The target was the Rieske iron-sulfur subunit of the cytochrome bc1 complex from an unclassified Pseudonocardia, possibly just one domain of it. The binder was a nanobody.

Target sequence: MPAGLTAVDDVPVGGGRVFAEQRVVVTRPDANTVLAFDATCPHQGCLVDQVSRAGISCPCHGSLFAVSDGAPLDGPARAPLTSRPVRVESGQVVLA

Starting nanobody: EVQLVESGGGVVQPGRSLRLSCAASGFTISDGWMHWVRQAPGKGLEWIGNIFDDGDTLYNPSLKSLVTISRDDSTNTLYLQMNSLRAEDTAIYYCARFRGGPKAVGYWGKGTLVTVSS

Modelled complex:
């Protein structure tokens, strides 16, 4: 079985975690939902570095993206984060 | 003082169209991005789309053929046009600005209820 990226319980509900080496951000919009996105900001290729109640933040120019679907909430990036397939196996978040 | 006030909701029959308005005060809507989101009964928030500061738009792919976002800068008003309404479009509709100026503080309206029912 492929190794998990992280335990689901290590991802805050309503928030998320950035995995810089894998270039992935994992989010939990609610307790029963786990999503993942490519952490590459579509503006100029910086990695997003923080997930808060305001969303997923890129540190280079301040782009903000939605936890729920990666939609661009504030610029300069105007494209959504790219979705990455993800599943939960035995309490672990696994990139598909 | 920042205020967003949605209006135009109500009961509408399936297949009909409806235009919602969002009157903004305390800031200029064209200086940033404005968004429409909705929340159906018992569901989470769903992003509908936005209008950028230069007037371009981006839509949730699942809704893009059914909705149009526009604004009138002279009245500082944001609009959502919805066509071919379905029962699943029943929701409270909010306009929002997720960040304004240097404070990075989001603003939401109180919402306007749309009920699609025969």
């Amino acid at each position: 079985m492929p190794a998990g990226l992280t335990a689901v319980d290590d991802v805050p509900v309503g928030g998320g975690r950035v995995f810089a080496e894998q270039r992935v951000v994992v989010t939990r919009p609610d307790a029963n939902t786990v999503l993942a996105f490519d952490a590459t900001c579509p503006h100029q290729g910086c990695l997003v570095d923080q997930v808060s109640r305001a969303g997923i933040s890129c540190p280079c120019h301040g782009s903000l993206f939605a936890v729920s679907d990666g939609a661009p909430l504030d610029g300069p990036a105007r494209a959504p984060l790219t979705s990455r397939p993800v599943r939960v196996e035995s309490g672990q978040v696994v990139l598909a | 003082e920042v205020q967003l006030v949605e209006s135009g909701g109500g009961v509408v029959q399936p297949g009909r169209s409806l235009r919602l308005s969002c009157a903004a005060s305390g800031f200029t809507i064209s200086d940033g991005w404005m968004h429409w989101v909705r929340q159906a009964p018992g569901k989470g928030l769903e992003w509908i789309g936005n209008i950028f500061d230069d007037g371009d738009t981006l839509y949730n792919p699942s809704l893009k053929s059914l909705v149009t976002i526009s604004r009138d800068d002279s009245t500082n008003t944001l609009y959502l046009q919805m066509n071919s309404l379905r029962a699943e479009d029943t929701a409270i509709y909010y306009c929002a600005r997720f960040r304004g100026g240097p404070k990075a503080v989001g603003y939401w309206g109180k919402g306007t209820l749309v009920t699609v029912s025969s």

The site on the target combined strand residues, including S57, G62 and L64, with loop residues, including A54 and much of the stretch from S68 to P80. Below, target residues are always marked as such, and all others belong to the nanobody. Numbering is sequential along each chain and follows no antibody scheme. All structures and effects came from computational assessment of the interface, with nothing measured in the laboratory.

## Mutant 1: W33S

W33S, in CDR1 of the starting design, was computed to be strongly unfavorable. The tryptophan had lain against target P72, L73, D74, G75 and R78, and with serine no reliable pose emerged. So small a side chain probably could not replace the broad indole surface.

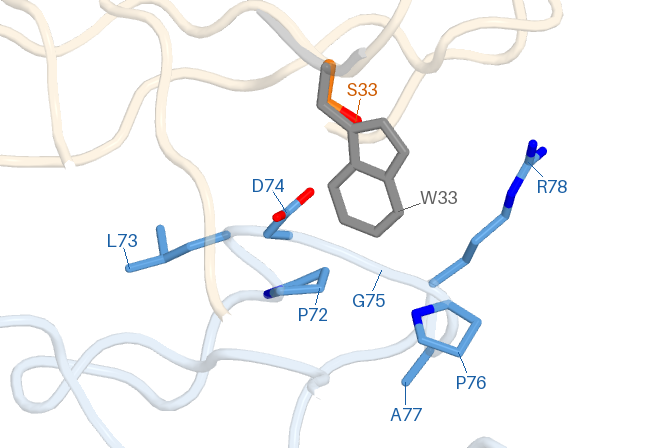
W33S overlaid on the earlier pose, with the old side chain gray, the new one orange and target residues P72 to R78 blue. In every panel, a dashed line is a polar contact in that particular model; the text follows the consensus of the predictions, so the two can differ.

## Mutant 2: D56Q

The CDR2 substitution D56Q was expected to leave affinity about the same. Both side chains only grazed target R78, which suggests that the charge mattered little here. The starting design remained the current lead.

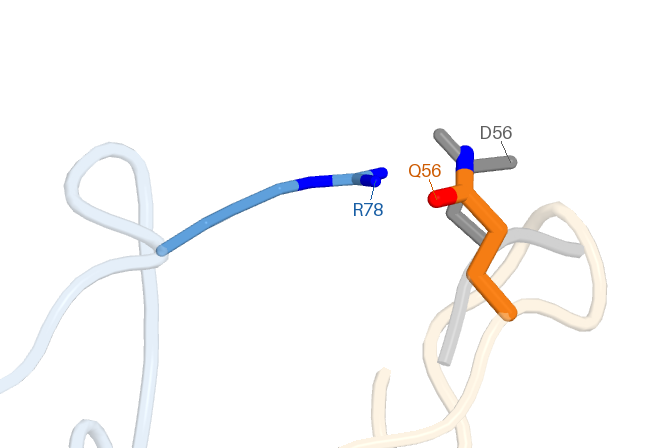
D56Q beside target R78.

## Mutant 3: L58N

L58N, also in CDR2, was computed to be favorable and became the current lead. Leucine had rested on target P72, whereas asparagine made no lasting contact, and framework W47 lost its packing on target A71. In CDR3, however, G101 gained a backbone-to-backbone hydrogen bond with target G62, and A104 settled against target L64. The benefit may therefore have come from a shift in how the nanobody sat.

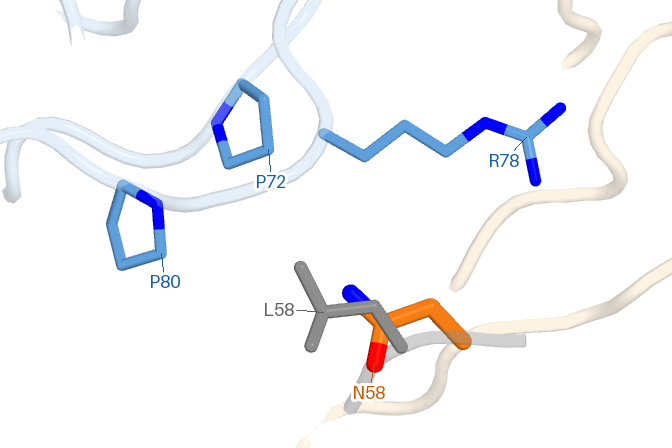
L58N with target P72, R78 and P80.

## Mutant 4: H35V

In CDR1, H35V was expected to enhance affinity. Valine gave up the histidine's hydrogen bond to the backbone of target L73 but still packed against that residue, a natural match of two aliphatic side chains. D53 lost its salt bridge to target R78, while the framework gained backbone hydrogen bonds from L45 to target S68 and from W47 to target D69, and W47 returned to target A71. The smaller residue perhaps let the framework approach more closely. The current lead now carried H35V and L58N.

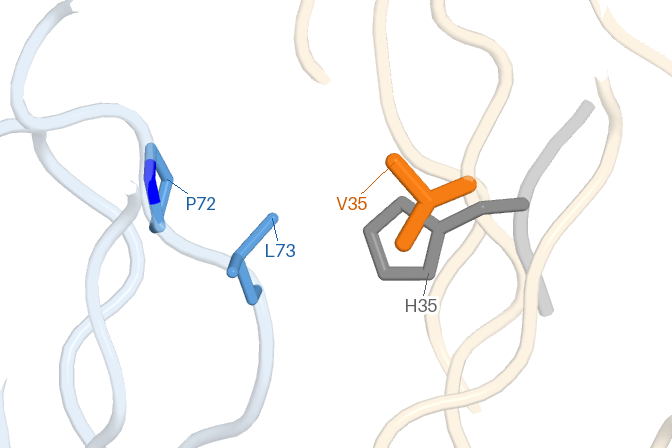
H35V with target P72 and L73.

## Mutant 5: N50F and G106N

Pairing N50F in CDR2 with G106N in CDR3 was computed to be highly unfavorable. N50 had hydrogen-bonded to the backbone of target P72, and G106 had just brushed target A54. The mutant could not be placed with confidence. Phenylalanine cannot make that hydrogen bond, but either substitution could have been responsible.

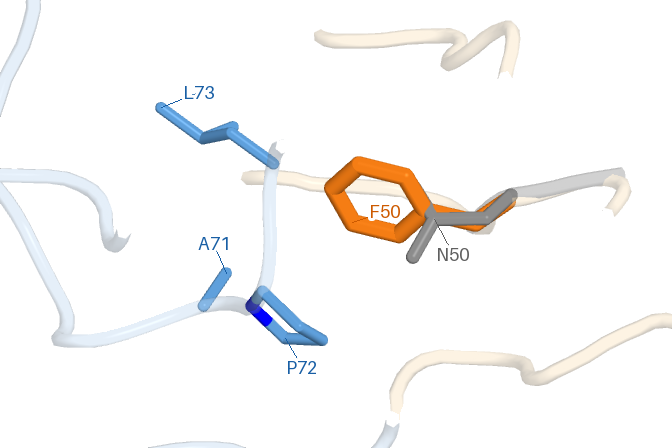
N50F overlaid on the earlier pose, with target A71, P72 and L73.

## Mutant 6: F52Y and D54W

Together, F52Y and D54W in CDR2 were expected to reduce affinity sharply. Both original residues had engaged target R78, F52 by packing and D54 through a salt bridge, and the mutant had no dependable pose. Lost charge and added bulk were both plausible causes.

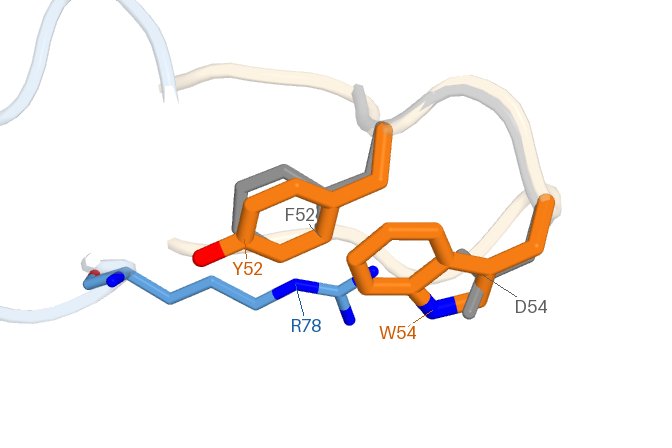
F52Y and D54W overlaid on the earlier pose, near target R78.

## Mutant 7: G101T

G101T in CDR3 was computed to be very unfavorable. In the current lead, the glycine lay only at the fringe of target S57 and G62. Threonine found no stable contact, and A104 came off target L64. The loop may have needed glycine's backbone freedom to position A104.

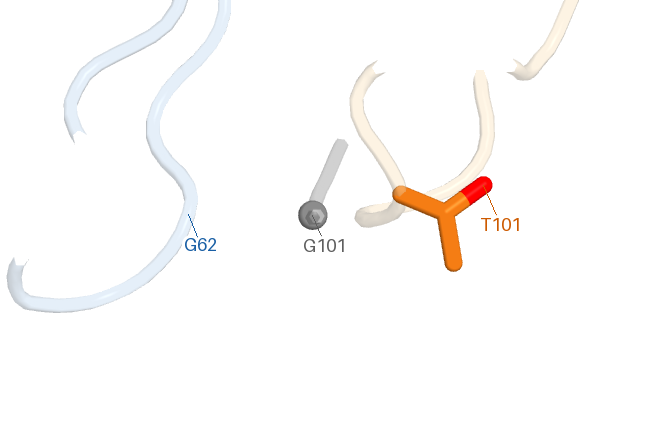
G101T near target G62.

## Mutant 8: F52L and A104G

A large reduction in affinity was expected from F52L with A104G. These substitutions removed the aromatic ring that met target R78 and the methyl group that met target L64, leaving the pose uncertain. Their separate effects could not be told apart.

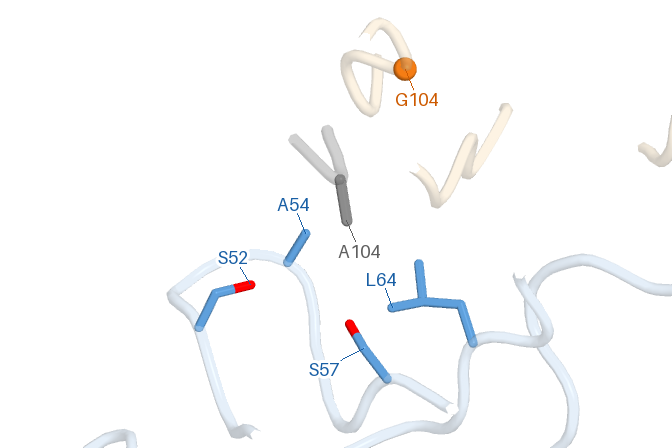
A104G overlaid on the earlier pose, with target S52, A54, S57 and L64.

## Mutant 9: A104S

On its own, A104S was computed to be strongly unfavorable. Alanine had sat against target L64, and adding just a hydroxyl left no reliable model of the complex. This suggested a snug, nonpolar contact that accommodated a polar group poorly.

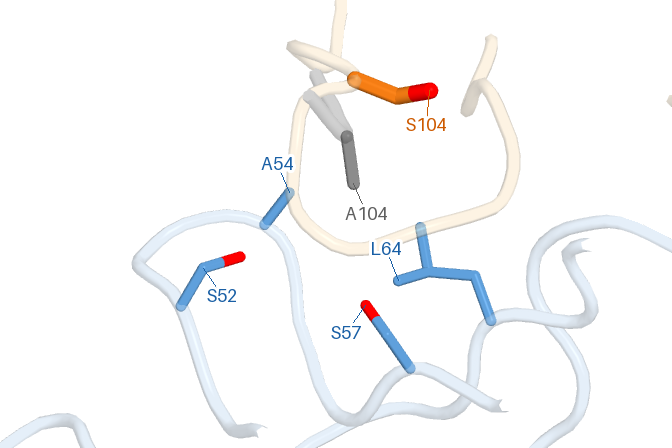
A104S overlaid on the earlier pose, with target S52, A54, S57 and L64.

## Mutant 10: W33Y

W33Y was expected to reduce affinity. Tyrosine kept the packing on target D74 and G75 and hydrogen-bonded to the backbone of target P76 and A77, while D53 and D56 gained salt bridges to target R78. It no longer packed on target P72, L73, A77 or R78 as tryptophan had. The new polar contacts apparently did not repay that lost coverage.

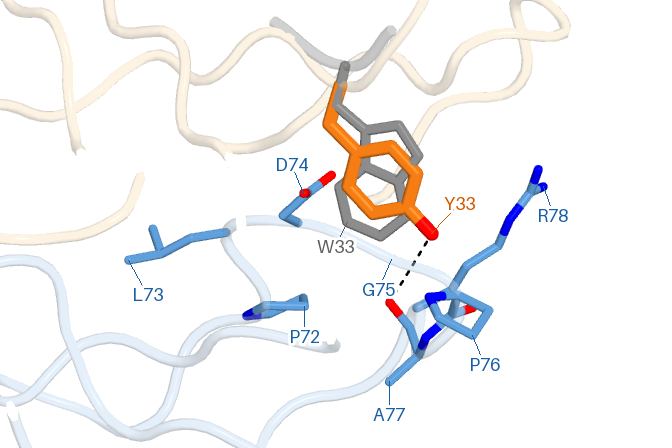
W33Y with target residues P72 to R78.

## Mutant 11: V35L and G100T

The combination of V35L in CDR1 and G100T in CDR3 was computed to be highly unfavorable. Leucine still packed on target L73. Threonine kept the backbone hydrogen bond to target D74 and added further hydrogen bonding to it, plus packing on target G62 and D74, while W33 reached target P76. However, L45 lost its bond to target S68, and A104 left target L64. Extra bulk at either position may have displaced these more distant contacts.

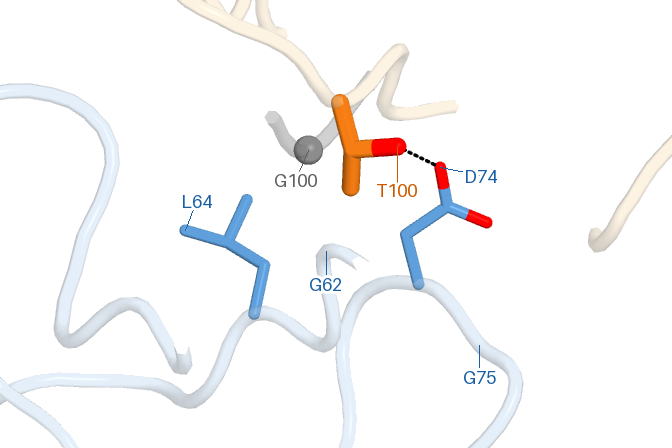
G100T with target G62, L64, D74 and G75.

## Mutant 12: V35L and F98Y

Combined with F98Y in CDR3, V35L was expected to reduce affinity. Tyrosine preserved the ring's contacts with target L64 and L73 and added target A54, but L35 now scarcely reached target L73. The bond from L45 to target S68 disappeared again. Its loss in both V35L mutants hinted that leucine was too large, although that substitution was never tested alone.

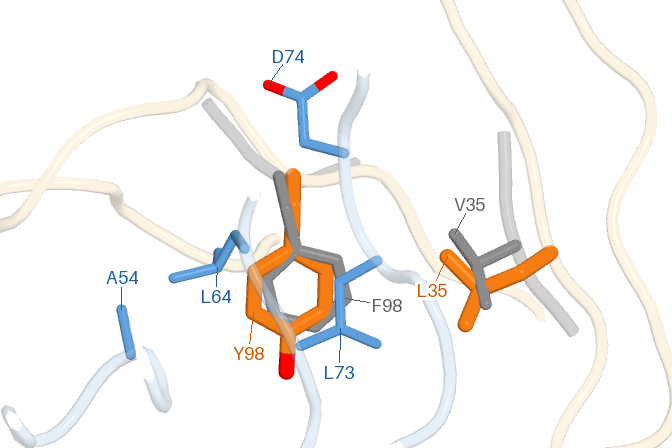
V35L and F98Y with target A54, L64, L73 and D74.

## Mutant 13: G106F

G106F was computed to be markedly unfavorable. Where glycine had hardly met target A54, phenylalanine lay against both target R53 and A54, but W47 lost its backbone hydrogen bond to target D69. The ring may have tilted the framework away from the target.

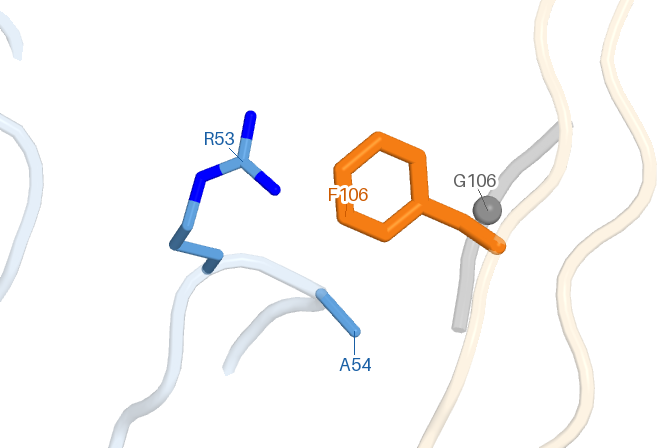
G106F with target R53 and A54.

## Mutant 14: F52W and R99E

Affinity was expected to be greatly reduced by F52W in CDR2 with R99E in CDR3. F52 had packed on target R78, while R99, salt-bridged to target D74 in the starting design, by now only skimmed it. No trustworthy pose resulted. Glutamate might have been repelled by target D74, or tryptophan might have crowded target R78.

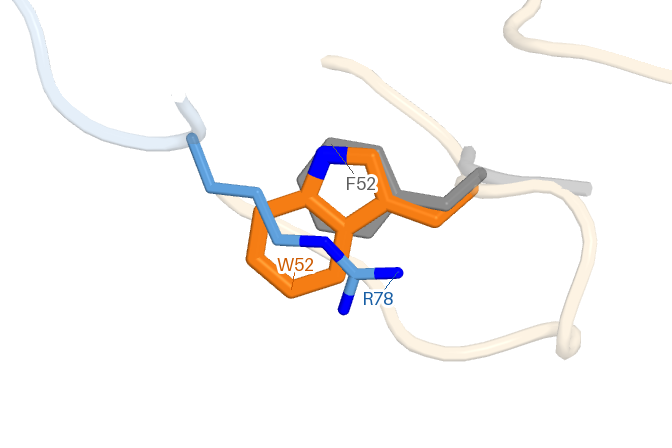
F52W near target R78.

## Mutant 15: A104W

A104W was computed to be very unfavorable. With an indole replacing the methyl group against target L64, the nanobody could not be positioned reliably. Taken with A104S, this pointed to a spot with little room for anything beyond alanine.

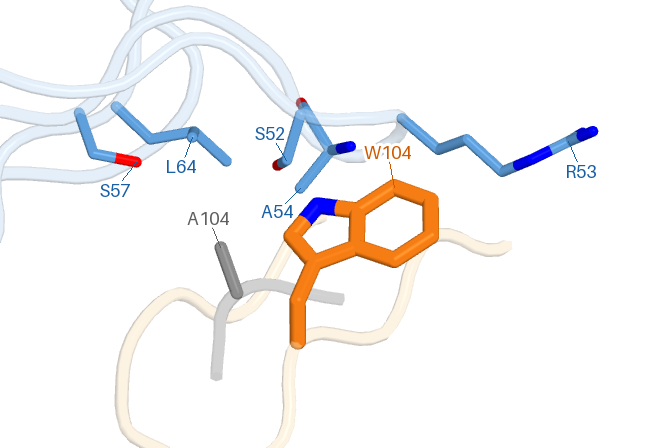
A104W with target S52, R53, A54, S57 and L64.

## Mutant 16: F52D and N58L

In CDR2, F52D with N58L was expected to enhance affinity, and this mutant became the current lead. D52 formed a salt bridge with target R78 in place of the ring's packing. The restored L58 packed on that same arginine, whose backbone N58 had been hydrogen-bonding in the preceding lead. Meanwhile, D54 lost its salt bridge to target R78, and W33 its packing on target A77. An acid and a leucine plausibly suited arginine's charged tip and aliphatic stem, though neither substitution could be credited alone.

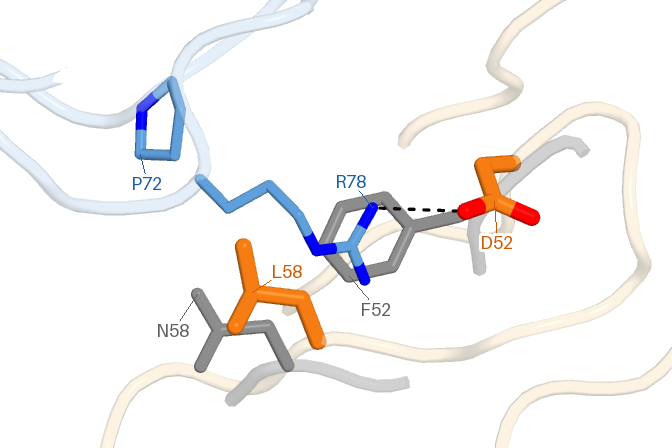
F52D and N58L with target P72 and R78.

## Mutant 17: L58K

L58K was computed to be strongly unfavorable. Lysine made only glancing contact with target R78, where leucine had packed. Although D52 gained packing and D53 a salt bridge with that arginine, the framework lost its hydrogen bonds to target S68 and D69, and W47 came off target P72. Placing a positive charge beside another probably unsettled the pose.

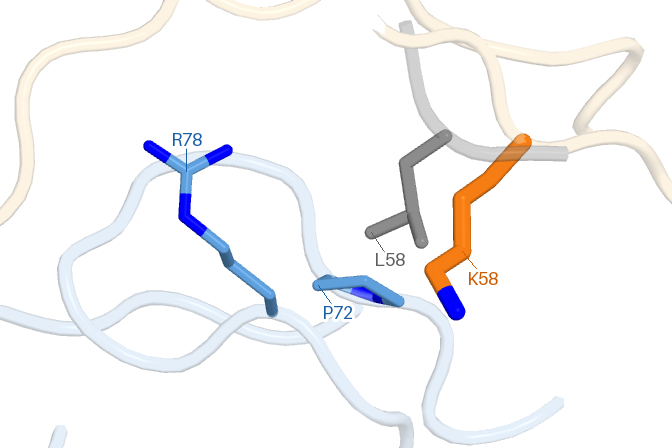
L58K with target P72 and R78.

## The resulting design

The best design was mutant 16, computed to be far more favorable than the start, with a confidently predicted interface. Because position 58 had returned to leucine, it differed from the start only by H35V and F52D.

Final nanobody: EVQLVESGGGVVQPGRSLRLSCAASGFTISDGWMVWVRQAPGKGLEWIGNIDDDGDTLYNPSLKSLVTISRDDSTNTLYLQMNSLRAEDTAIYYCARFRGGPKAVGYWGKGTLVTVSS

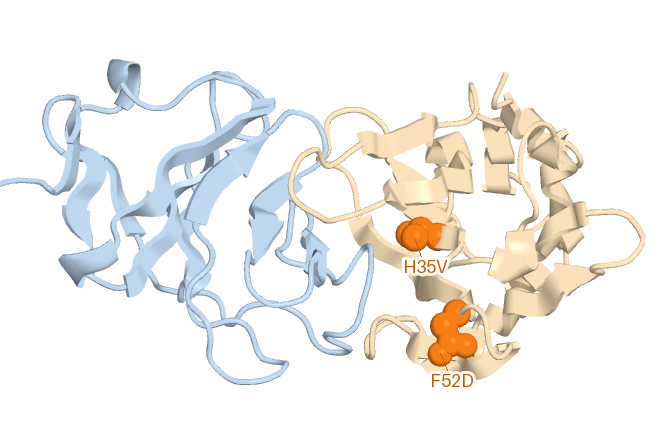
The final complex, with the target pale blue, the nanobody pale orange and the side chains changed by H35V and F52D as orange spheres.

## What the target wanted

The predictions favored broad nonpolar coverage of the target loop from P72 to G75, with tryptophan at 33, a compact valine at 35 against target L73, and F98 spanning target L64 and L73. Target L64 was also best served by alanine at 104, and target R78 by an acid at 52 together with leucine at 58. Hydrogen bonds completed the interface, linking L45, W47, N50 and G100 to target S68, D69, P72 and D74, respectively.

The predictions disfavored shrinking W33, putting a polar or large residue at 104, placing lysine at 58, and adding bulk at G101 or G106. New local contacts were generally a poor trade when they cost the framework's hydrogen bonds or the packing of A104.